Antibody Fv design against a Lewinellaceae response regulator

The target was a two-component system response regulator from Lewinellaceae, possibly a single domain of the full protein.

Target sequence: MYTNQILLAEDDTTDAEFFRRALSRLDSPPELVWCKNGVEALEGLATYSETASLPRLAILDIKMPGMSGLEVLEKLKSDARTKDMPVIIMSSSDEPQDIARAYDYGANGYLVKPSRFQDLRELVGSINYFWIKTNRLRPASS

The site lay along a helix near the N terminus and extended to a loop and helix near the C terminus. All structures and binding effects described here were computed from models of the interface, and none was measured.

Starting Fv: VH: QVQLQQSGPELVRPGVSVKISCKGSGYTFTDSAMHWVKQSHAESLEWIGVIFARTGRTNYNQKFKDKATMTVDISSSTAYLELARLTSEDSAIYYCARDDDDTGIIEYWGQGTLVTVSS VL: DIVMTQTPKFLLVSAGDKVTITCKASQSVQENLTWYQQKPGQSPKLLIYYVNERQTGVPDRFTGSGYGTDFTFTISTVQAEDLAVYFCQQGFSHPPTFGGGTKVEIK

Structure prediction before any mutation:
Amino acid sequence: MYTNQILLAEDDTTDAEFFRRALSRLDSPPELVWCKNGVEALEGLATYSETASLPRLAILDIKMPGMSGLEVLEKLKSDARTKDMPVIIMSSSDEPQDIARAYDYGANGYLVKPSRFQDLRELVGSINYFWIKTNRLRPASS
Amino acid sequence: QVQLQQSGPELVRPGVSVKISCKGSGYTFTDSAMHWVKQSHAESLEWIGVIFARTGRTNYNQKFKDKATMTVDISSSTAYLELARLTSEDSAIYYCARDDDDTGIIEYWGQGTLVTVSS
Amino acid sequence: DIVMTQTPKFLLVSAGDKVTITCKASQSVQENLTWYQQKPGQSPKLLIYYVNERQTGVPDRFTGSGYGTDFTFTISTVQAEDLAVYFCQQGFSHPPTFGGGTKVEIK
């Protein structure tokens, strides 16, 4: 049902590659599946749903060309096939309005992008520890 | 110790292309990213882009996306910058520069490659 | 693109003087601000990253401060070997951009 993968929707190559660098520093990290925009993320997740296989976690940036991370989040949380998959927001914005809207659309968490790579490494370690190693995903119904 | 050795100066005619090399040593080439920076004169530095050696993925400054092509050859620990359809505005010193693996900050610079486009 | 405005463009000072260079960003870059030194005929050299973190081997006379849009670089007691062009650089927003440089000459 769930693969040992993190799906990252992030339009900036540098941000995505630094996330990969941070992830590679962990013992036995999950595979990173990088999507450059919201449409790519939804199409990739639609393919996973058809094969009864989802990543253990999706991480969405808010600001992406075309479909925003909030739009992707809303679609994922309104679809019975994906609504139980953890979806967290990772954004440079700490504005209360952006945070509130993310939770209104069912975000499982909201993280503010760190400015320093060292802080990103710590954050990625925490994400892996809780969402990948500790969290129990809803069993597949079918 | 980290060293970045760039290819020598280029004197070229307008309209041709040039390919600059940057050989890295003293570190694991795939653990870091290679940046390219243009210096047109003593007080003008412009970031061209970055290439991540492990994946070959690039992030270009939009200003240079139709001018510059960055590639790597992992087997030789060498990064390349190709500049297309050269004009006099492309005359500059071009640096490769490596980020620090732990901070992500550009720290190590090559010696620079002077490109001169004759009119 | 974020515009980095450095002032002054040129300083002529005596050894022992205090040098102060400012860098202003057109919008917030938070703490992602780096200072480089480029001596004549040489490549840039990293001095300070994340506003105030001195790179290994950089003397204590070099310091930095600021946050957001306004940053300051200081040489407390300038020495003859500090003759160089100094650049700030933001790495917060794509593309990274450099300030226009400050040339420091010493009598």
């Amino acid at each position: 049902m769930y693969t040992n993968q993190i799906l990252l929707a992030e339009d900036d190559t540098t941000d995505a590659e630094f996330f990969r660098r941070a992830l590679s520093r962990l013992d036995s990290p999950p595979e990173l599946v990088w999507c450059k925009n919201g449409v790519e993320a939804l199409e990739g997740l639609a393919t996973y749903s058809e094969t009864a296989s989802l990543p253990r976690l999706a991480i969405l940036d808010i600001k992406m060309p075309g479909m925003s991370g909030l739009e992707v989040l809303e679609k994922l949380k309104s679809d019975a096939r994906t609504k139980d998959m953890p979806v967290i927001i990772m954004s440079s914005s700490d504005e209360p309005q952006d945070i509130a809207r993310a939770y209104d659309y069912g975000a499982n968490g909201y993280l503010v992008k760190p400015s320093r790579f060292q802080d990103l490494r710590e954050l990625v370690g925490s994400i892996n520890y809780f969402w990948i190693k500790t969290n129990r995903l809803r069993p597949a119904s079918s | 110790q980290v060293q970045l050795q760039q290819s020598g100066p280029e004197l070229v005619r307008p309209g041709v292309s040039v390919k600059i090399s940057c050989k890295g040593s003293g570190y694991t080439f795939t653990d870091s990213a290679m940046h390219w920076v243009k210096q047109s004169h003593a007080e003008s530095l412009e970031w061209i882009g970055v290439i991540f050696a492990r994946t070959g993925r690039t992030n270009y400054n939009q200003k240079f996306k139709d001018k510059a092509t960055m590639t790597v050859d992992i087997s030789s620990s060498t990064a390349y910058l190709e500049l297309a359809r050269l004009t006099s505005e492309d005359s500059a010193i071009y640096y490769c520069a490596r980020d620090d693996d732990d901070t992500g900050i550009i720290e190590y610079w090559g010696q620079g490659t002077l490109v001169t486009v004759s009119s | 693109d974020i515009v980095m405005t450095q002032t002054p463009k040129f300083l002529l000072v005596s050894a022992g003087d205090k040098v102060t260079i400012t860098c202003k960003a057109s919008q917030s870059v938070q703490e992602n601000l780096t200072w480089y030194q480029q001596k004549p005929g040489q490549s840039p050299k990293l001095l300070i990253y994340y506003v105030n973190e001195r790179q290994t081997g950089v003397p204590d006379r070099f310091t930095g401060s600021g946050y957001g849009t306004d940053f300051t670089f200081t040489i407390s007691t300038v020495q003859a070997e500090d003759l160089a062009v100094y650049f700030c650089q933001q790495g917060f927003s794509h593309p990274p951009t450099f300030g226009g440089g400050t040339k420091v000459e010493i009598k």

Binder residues are marked HC (heavy chain) or LC (light chain) and numbered sequentially along each chain; unmarked residues belong to the target. Initially, CDR-H2 lay against the stretch from Asp12 to Arg20, aspartates in CDR-H3 paired with Arg21, Arg25 and Arg121, and the LC met Ser115, Arg116 and Phe117.

Binding was evaluated for HC D100N with LC E31D, which were predicted to help. The shorter LC Asp31 kept the hydrogen bond to Ser115 and the salt bridge to Arg116, though it no longer packed against that arginine. HC residue 100 only grazed Arg21 before and after. These contacts did not explain the gain. Both substitutions were carried forward.

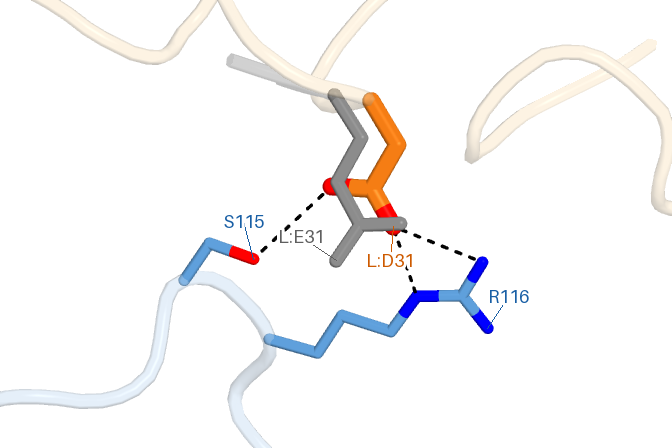
LC E31D beside Ser115 and Arg116, with the old side chain in gray, the new one in orange and target residues in blue. Dashes in these pictures mark polar contacts in a single prediction; the text counts only contacts that most of the models share.

When HC F52R/R54Y/T55N and LC D31E were put into the binder, predicted affinity fell sharply. The variant could not be placed reliably on the target, so its contacts were unknown. HC Phe52 had rested against Thr14 and Glu17, and HC Thr55 had hydrogen-bonded to Glu17, so disruption of this CDR-H2 patch was a plausible cause.

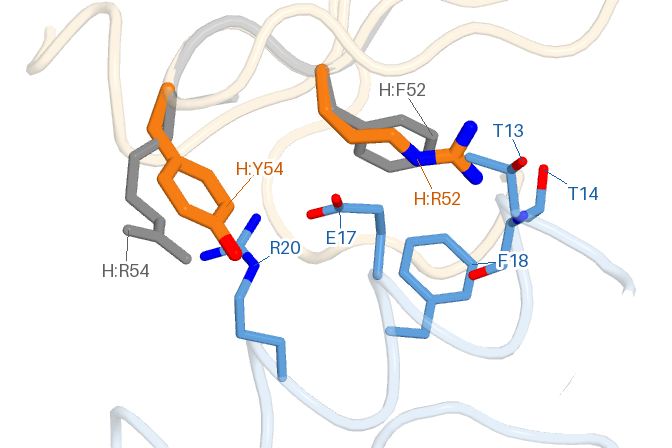
HC F52R/R54Y laid onto the earlier design's pose, near Thr13, Thr14, Glu17, Phe18 and Arg20.

HC T55Y and LC Y50K, when placed in the running best, shifted modelled binding very unfavorably. HC Tyr55 traded the Glu17 hydrogen bond for contact with Arg20. In CDR-L2, LC Lys50 lost the tyrosine's hydrogen bond to the Phe117 backbone and set a positive charge beside Arg116, whose salt bridge to LC Glu53 disappeared. Either substitution could have been costly.

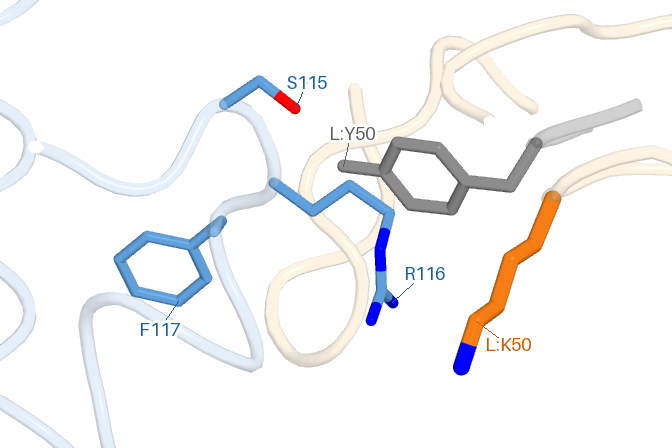
LC Y50K with Ser115, Arg116 and Phe117.

The HC R54Q/D99K variant was predicted to bind far less tightly than the running best, and it yielded no dependable model of the complex. HC Gln54 removed a positive charge near Arg20, which seemed unlikely to hurt. The likelier cause was HC Lys99, which put a like charge where aspartate had formed a salt bridge with Arg21.

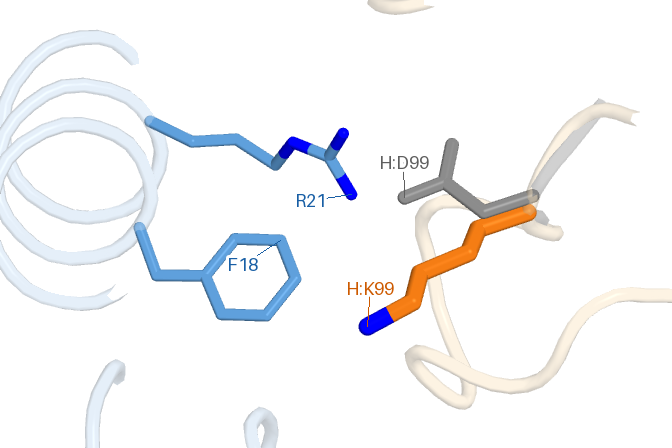
HC D99K superimposed on the earlier design's pose, with Phe18 and Arg21.

If HC D101W/G104D were made, the models indicated, binding would probably be compromised. HC Trp101 lay against Arg21 and Arg25 but lost the backbone hydrogen bond to Arg25. HC Asp104 pressed against Phe18 and Phe117, which glycine had only brushed, and a carboxylate may have been poorly suited to those nonpolar rings.

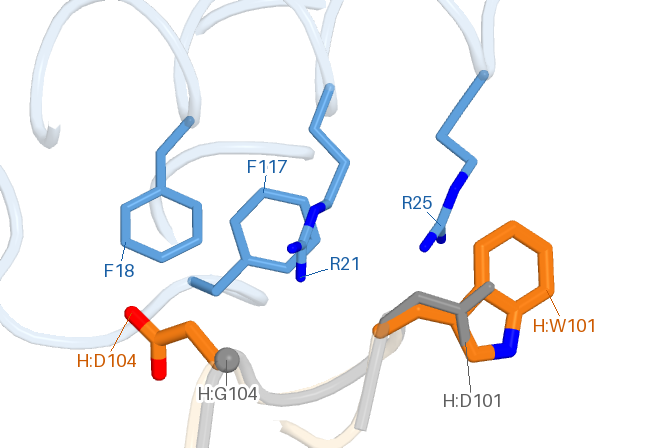
HC D101W/G104D among Phe18, Arg21, Arg25 and Phe117.

With HC R54E and LC H94T, binding was expected to be better. HC Glu54 made no lasting contact, but replacing the arginine probably relieved repulsion from Arg20. LC Thr94 in CDR-L3 just reached Asp12, where histidine had found no stable partner, and HC Arg57 regained packing against Glu17. This variant became the running best.

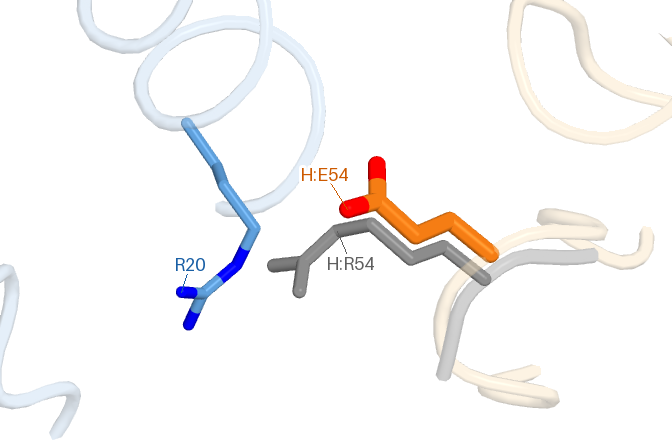
HC R54E with Arg20.

Binding was evaluated for HC I105V with LC Q30R, which neither helped nor hurt appreciably in the prediction. HC residue 105 had no persistent contact in either form. In CDR-L1, where glutamine had skimmed Ser115, LC Arg30 packed against it and hydrogen-bonded to the Lys113 backbone. The added contacts brought no clear benefit, and the variant was set aside.

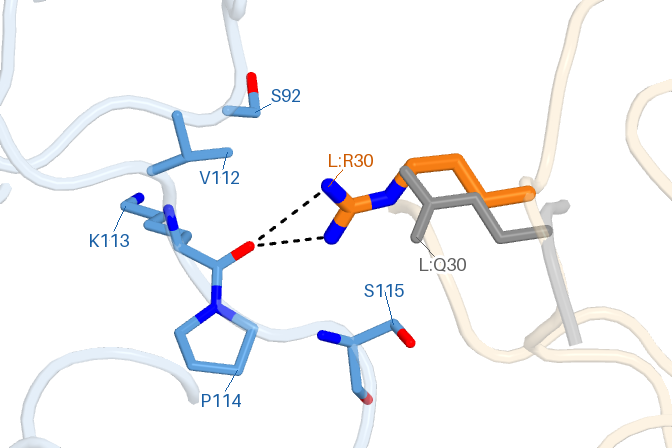
LC Q30R near Ser92, Val112, Lys113, Pro114 and Ser115.

When HC N59L and LC N32K were introduced, computed affinity dropped steeply. HC Asn59 had hydrogen-bonded to Asp12 and Thr14 while resting on Thr13. Leucine, lacking the amide, kept only a faint contact with Thr14, and neighboring HC Phe52 and HC Arg57 also lost packing. LC Lys32 gained a hydrogen bond to the Ser115 backbone, which apparently did not compensate.

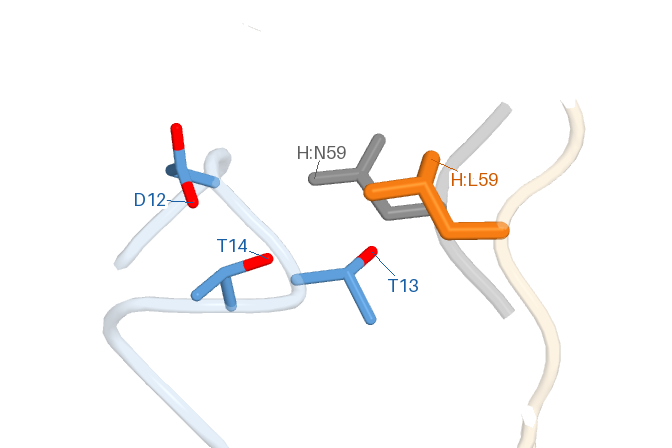
HC N59L with Asp12, Thr13 and Thr14.

HC A33G/D101P and LC Q30R/P96W, when placed in the running best, favorably shifted predicted binding. LC Trp96 packed against Phe18, where proline had made no regular contact, although HC Phe52 lost its own contact with that ring. HC Pro101 gave up the Arg25 salt bridge but kept the backbone hydrogen bonds to Arg21 and Arg25, perhaps while stiffening the loop. LC Arg30 again reached Lys113, and HC residue 33 stayed at the fringe of Arg21. New backbone hydrogen bonds joined HC Thr58 to Thr13 and HC Asp102 to Gln118. All four substitutions were kept, though none could be credited alone.

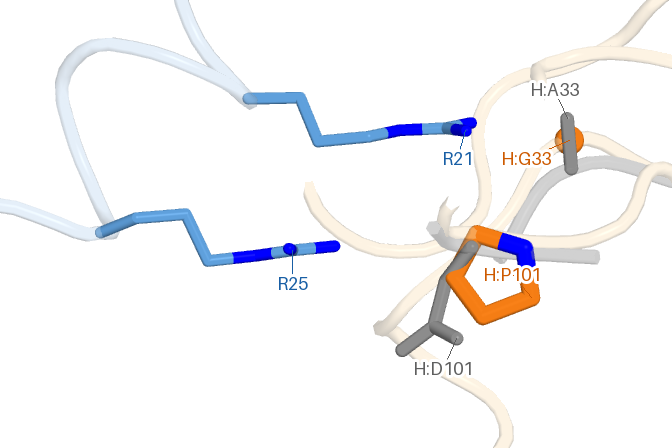
HC A33G/D101P with Arg21 and Arg25.

The variant carrying HC S32D and LC E53K was modelled as binding less tightly than the running best. LC Lys53 replaced a salt bridge to Arg116 with a like charge, the most evident liability. HC residue 32 still scarcely reached Arg21, while the backbone bonds from HC Pro101 to Arg21 and HC Asp102 to Gln118 were lost.

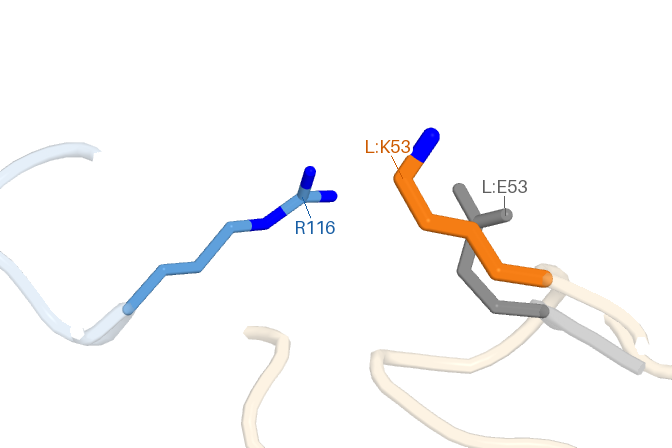
LC E53K beside Arg116.

If HC T55K/R57W/P101F and LC N32T were made, binding would probably suffer, according to the prediction. HC Trp57 spread across Thr13, Ala16, Glu17, Arg20 and Trp34, and LC Thr32 settled against Ser115. However, Glu17 lost its salt bridge from HC Arg57 and its hydrogen bond from HC Thr55, and HC Phe101 dropped the backbone bond to Arg25. Broader packing seemed a poor exchange for these polar contacts.

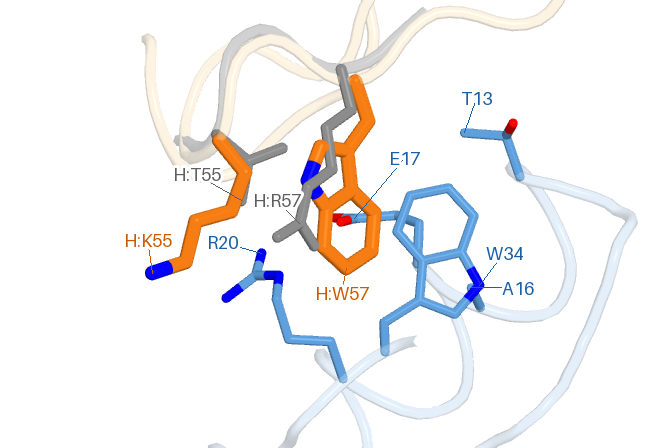
HC T55K/R57W with Thr13, Ala16, Glu17, Arg20 and Trp34.

With HC S32N/N59K, binding was expected to be much poorer. HC Asn32, like serine, only grazed Arg21. HC Lys59 lost the hydrogen bonds to Asp12 and Thr14 and formed no salt bridge with Asp12 despite its opposite charge. Together with the leucine result, this suggested that the position needed the length and hydrogen-bonding geometry of asparagine.

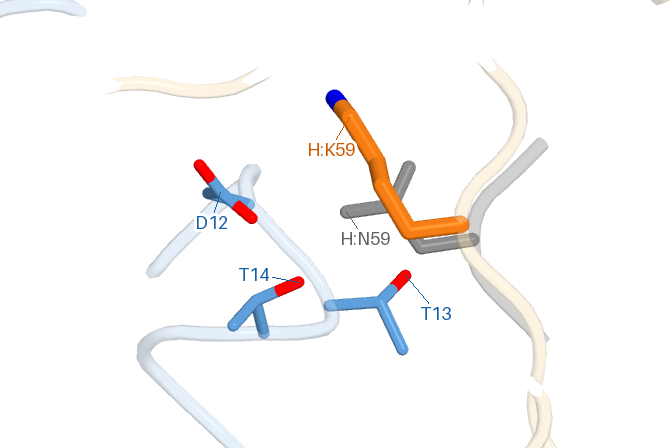
HC N59K with Asp12, Thr13 and Thr14.

Binding was evaluated for HC S32N/D99A/D102S/G104R, which was predicted to hurt it badly. HC Ala99 and HC Ser102 gave up the salt bridges to Arg21 and Arg25, and HC Asn32 had no lasting contact. HC Arg104 lay against Phe18 and Phe117 with its charge near Arg21. HC Pro101 and LC Tyr50 lost their hydrogen bonds, suggesting a wider disturbance that new salt bridges to Arg21 from HC Asp31 and HC Glu54 could not offset.

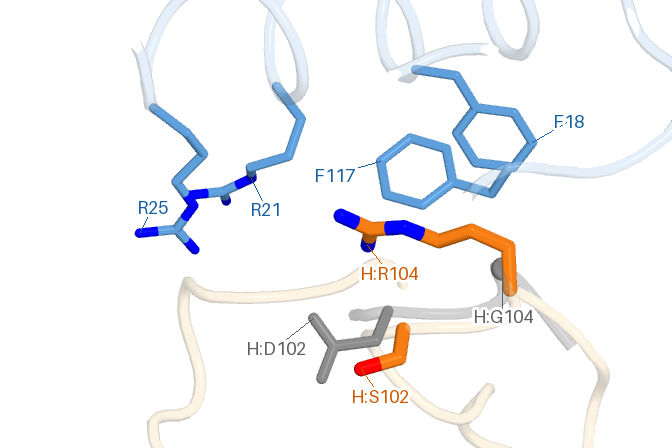
HC D102S/G104R among Phe18, Arg21, Arg25 and Phe117.

When HC S32R/P101R was put into the binder, predicted affinity fell. HC Arg101 preserved the backbone hydrogen bonds but brought its charge close to Arg25, while HC Arg32 remained on the edge of Arg21. The bond from HC Asp102 to Gln118 also disappeared. Repulsion from the arginine-rich helix was a reasonable explanation.

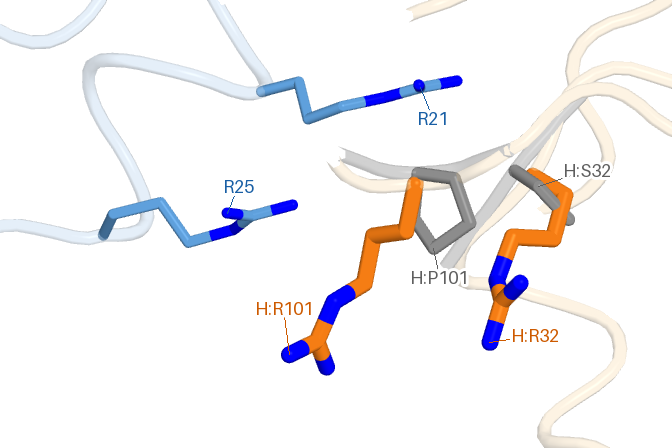
HC S32R/P101R with Arg21 and Arg25.

The best design overall carried HC A33G/R54E/D100N/D101P and LC Q30R/E31D/H94T/P96W. It was predicted to bind far better than the starting Fv, through a confidently modelled interface in which LC Thr94 also hydrogen-bonded to Asp12.

Final Fv: VH: QVQLQQSGPELVRPGVSVKISCKGSGYTFTDSGMHWVKQSHAESLEWIGVIFAETGRTNYNQKFKDKATMTVDISSSTAYLELARLTSEDSAIYYCARDNPDTGIIEYWGQGTLVTVSS VL: DIVMTQTPKFLLVSAGDKVTITCKASQSVRDNLTWYQQKPGQSPKLLIYYVNERQTGVPDRFTGSGYGTDFTFTISTVQAEDLAVYFCQQGFSTPWTFGGGTKVEIK

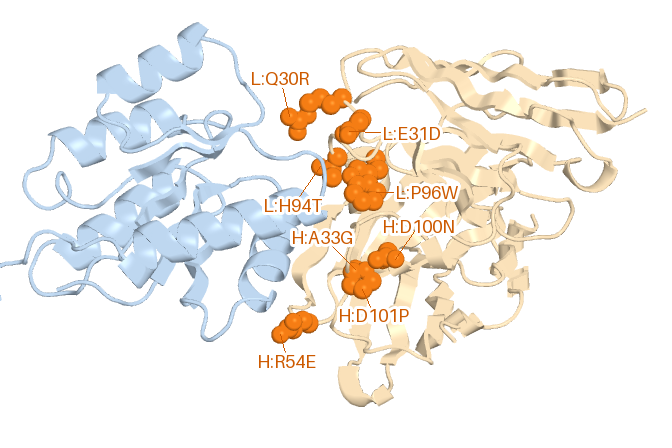
The final complex, with the target in pale blue, the binder in pale orange and side chains that differ from the start as orange spheres.

Because substitutions were always tested in groups, preferences at single positions remained inferences. The predictions favored acidic partners for the target's arginines: HC Asp99 for Arg21, HC Asp102 for Arg25, and LC Asp31 and LC Glu53 for Arg116. They also favored HC Asn59 for Asp12 and Thr14, the trio of HC Phe52, HC Thr55 and HC Arg57 around Glu17, and LC Tyr50 at the Phe117 backbone. HC Glu54, HC Pro101, a small polar LC Thr94 and an aromatic LC Trp96 against Phe18 accompanied predicted gains. The models argued against adding positive charge near Arg21, Arg25 or Arg116, putting bulky side chains at HC position 101 or charged ones in place of HC Gly104, and trading the polar contacts of CDR-H2 for extra packing.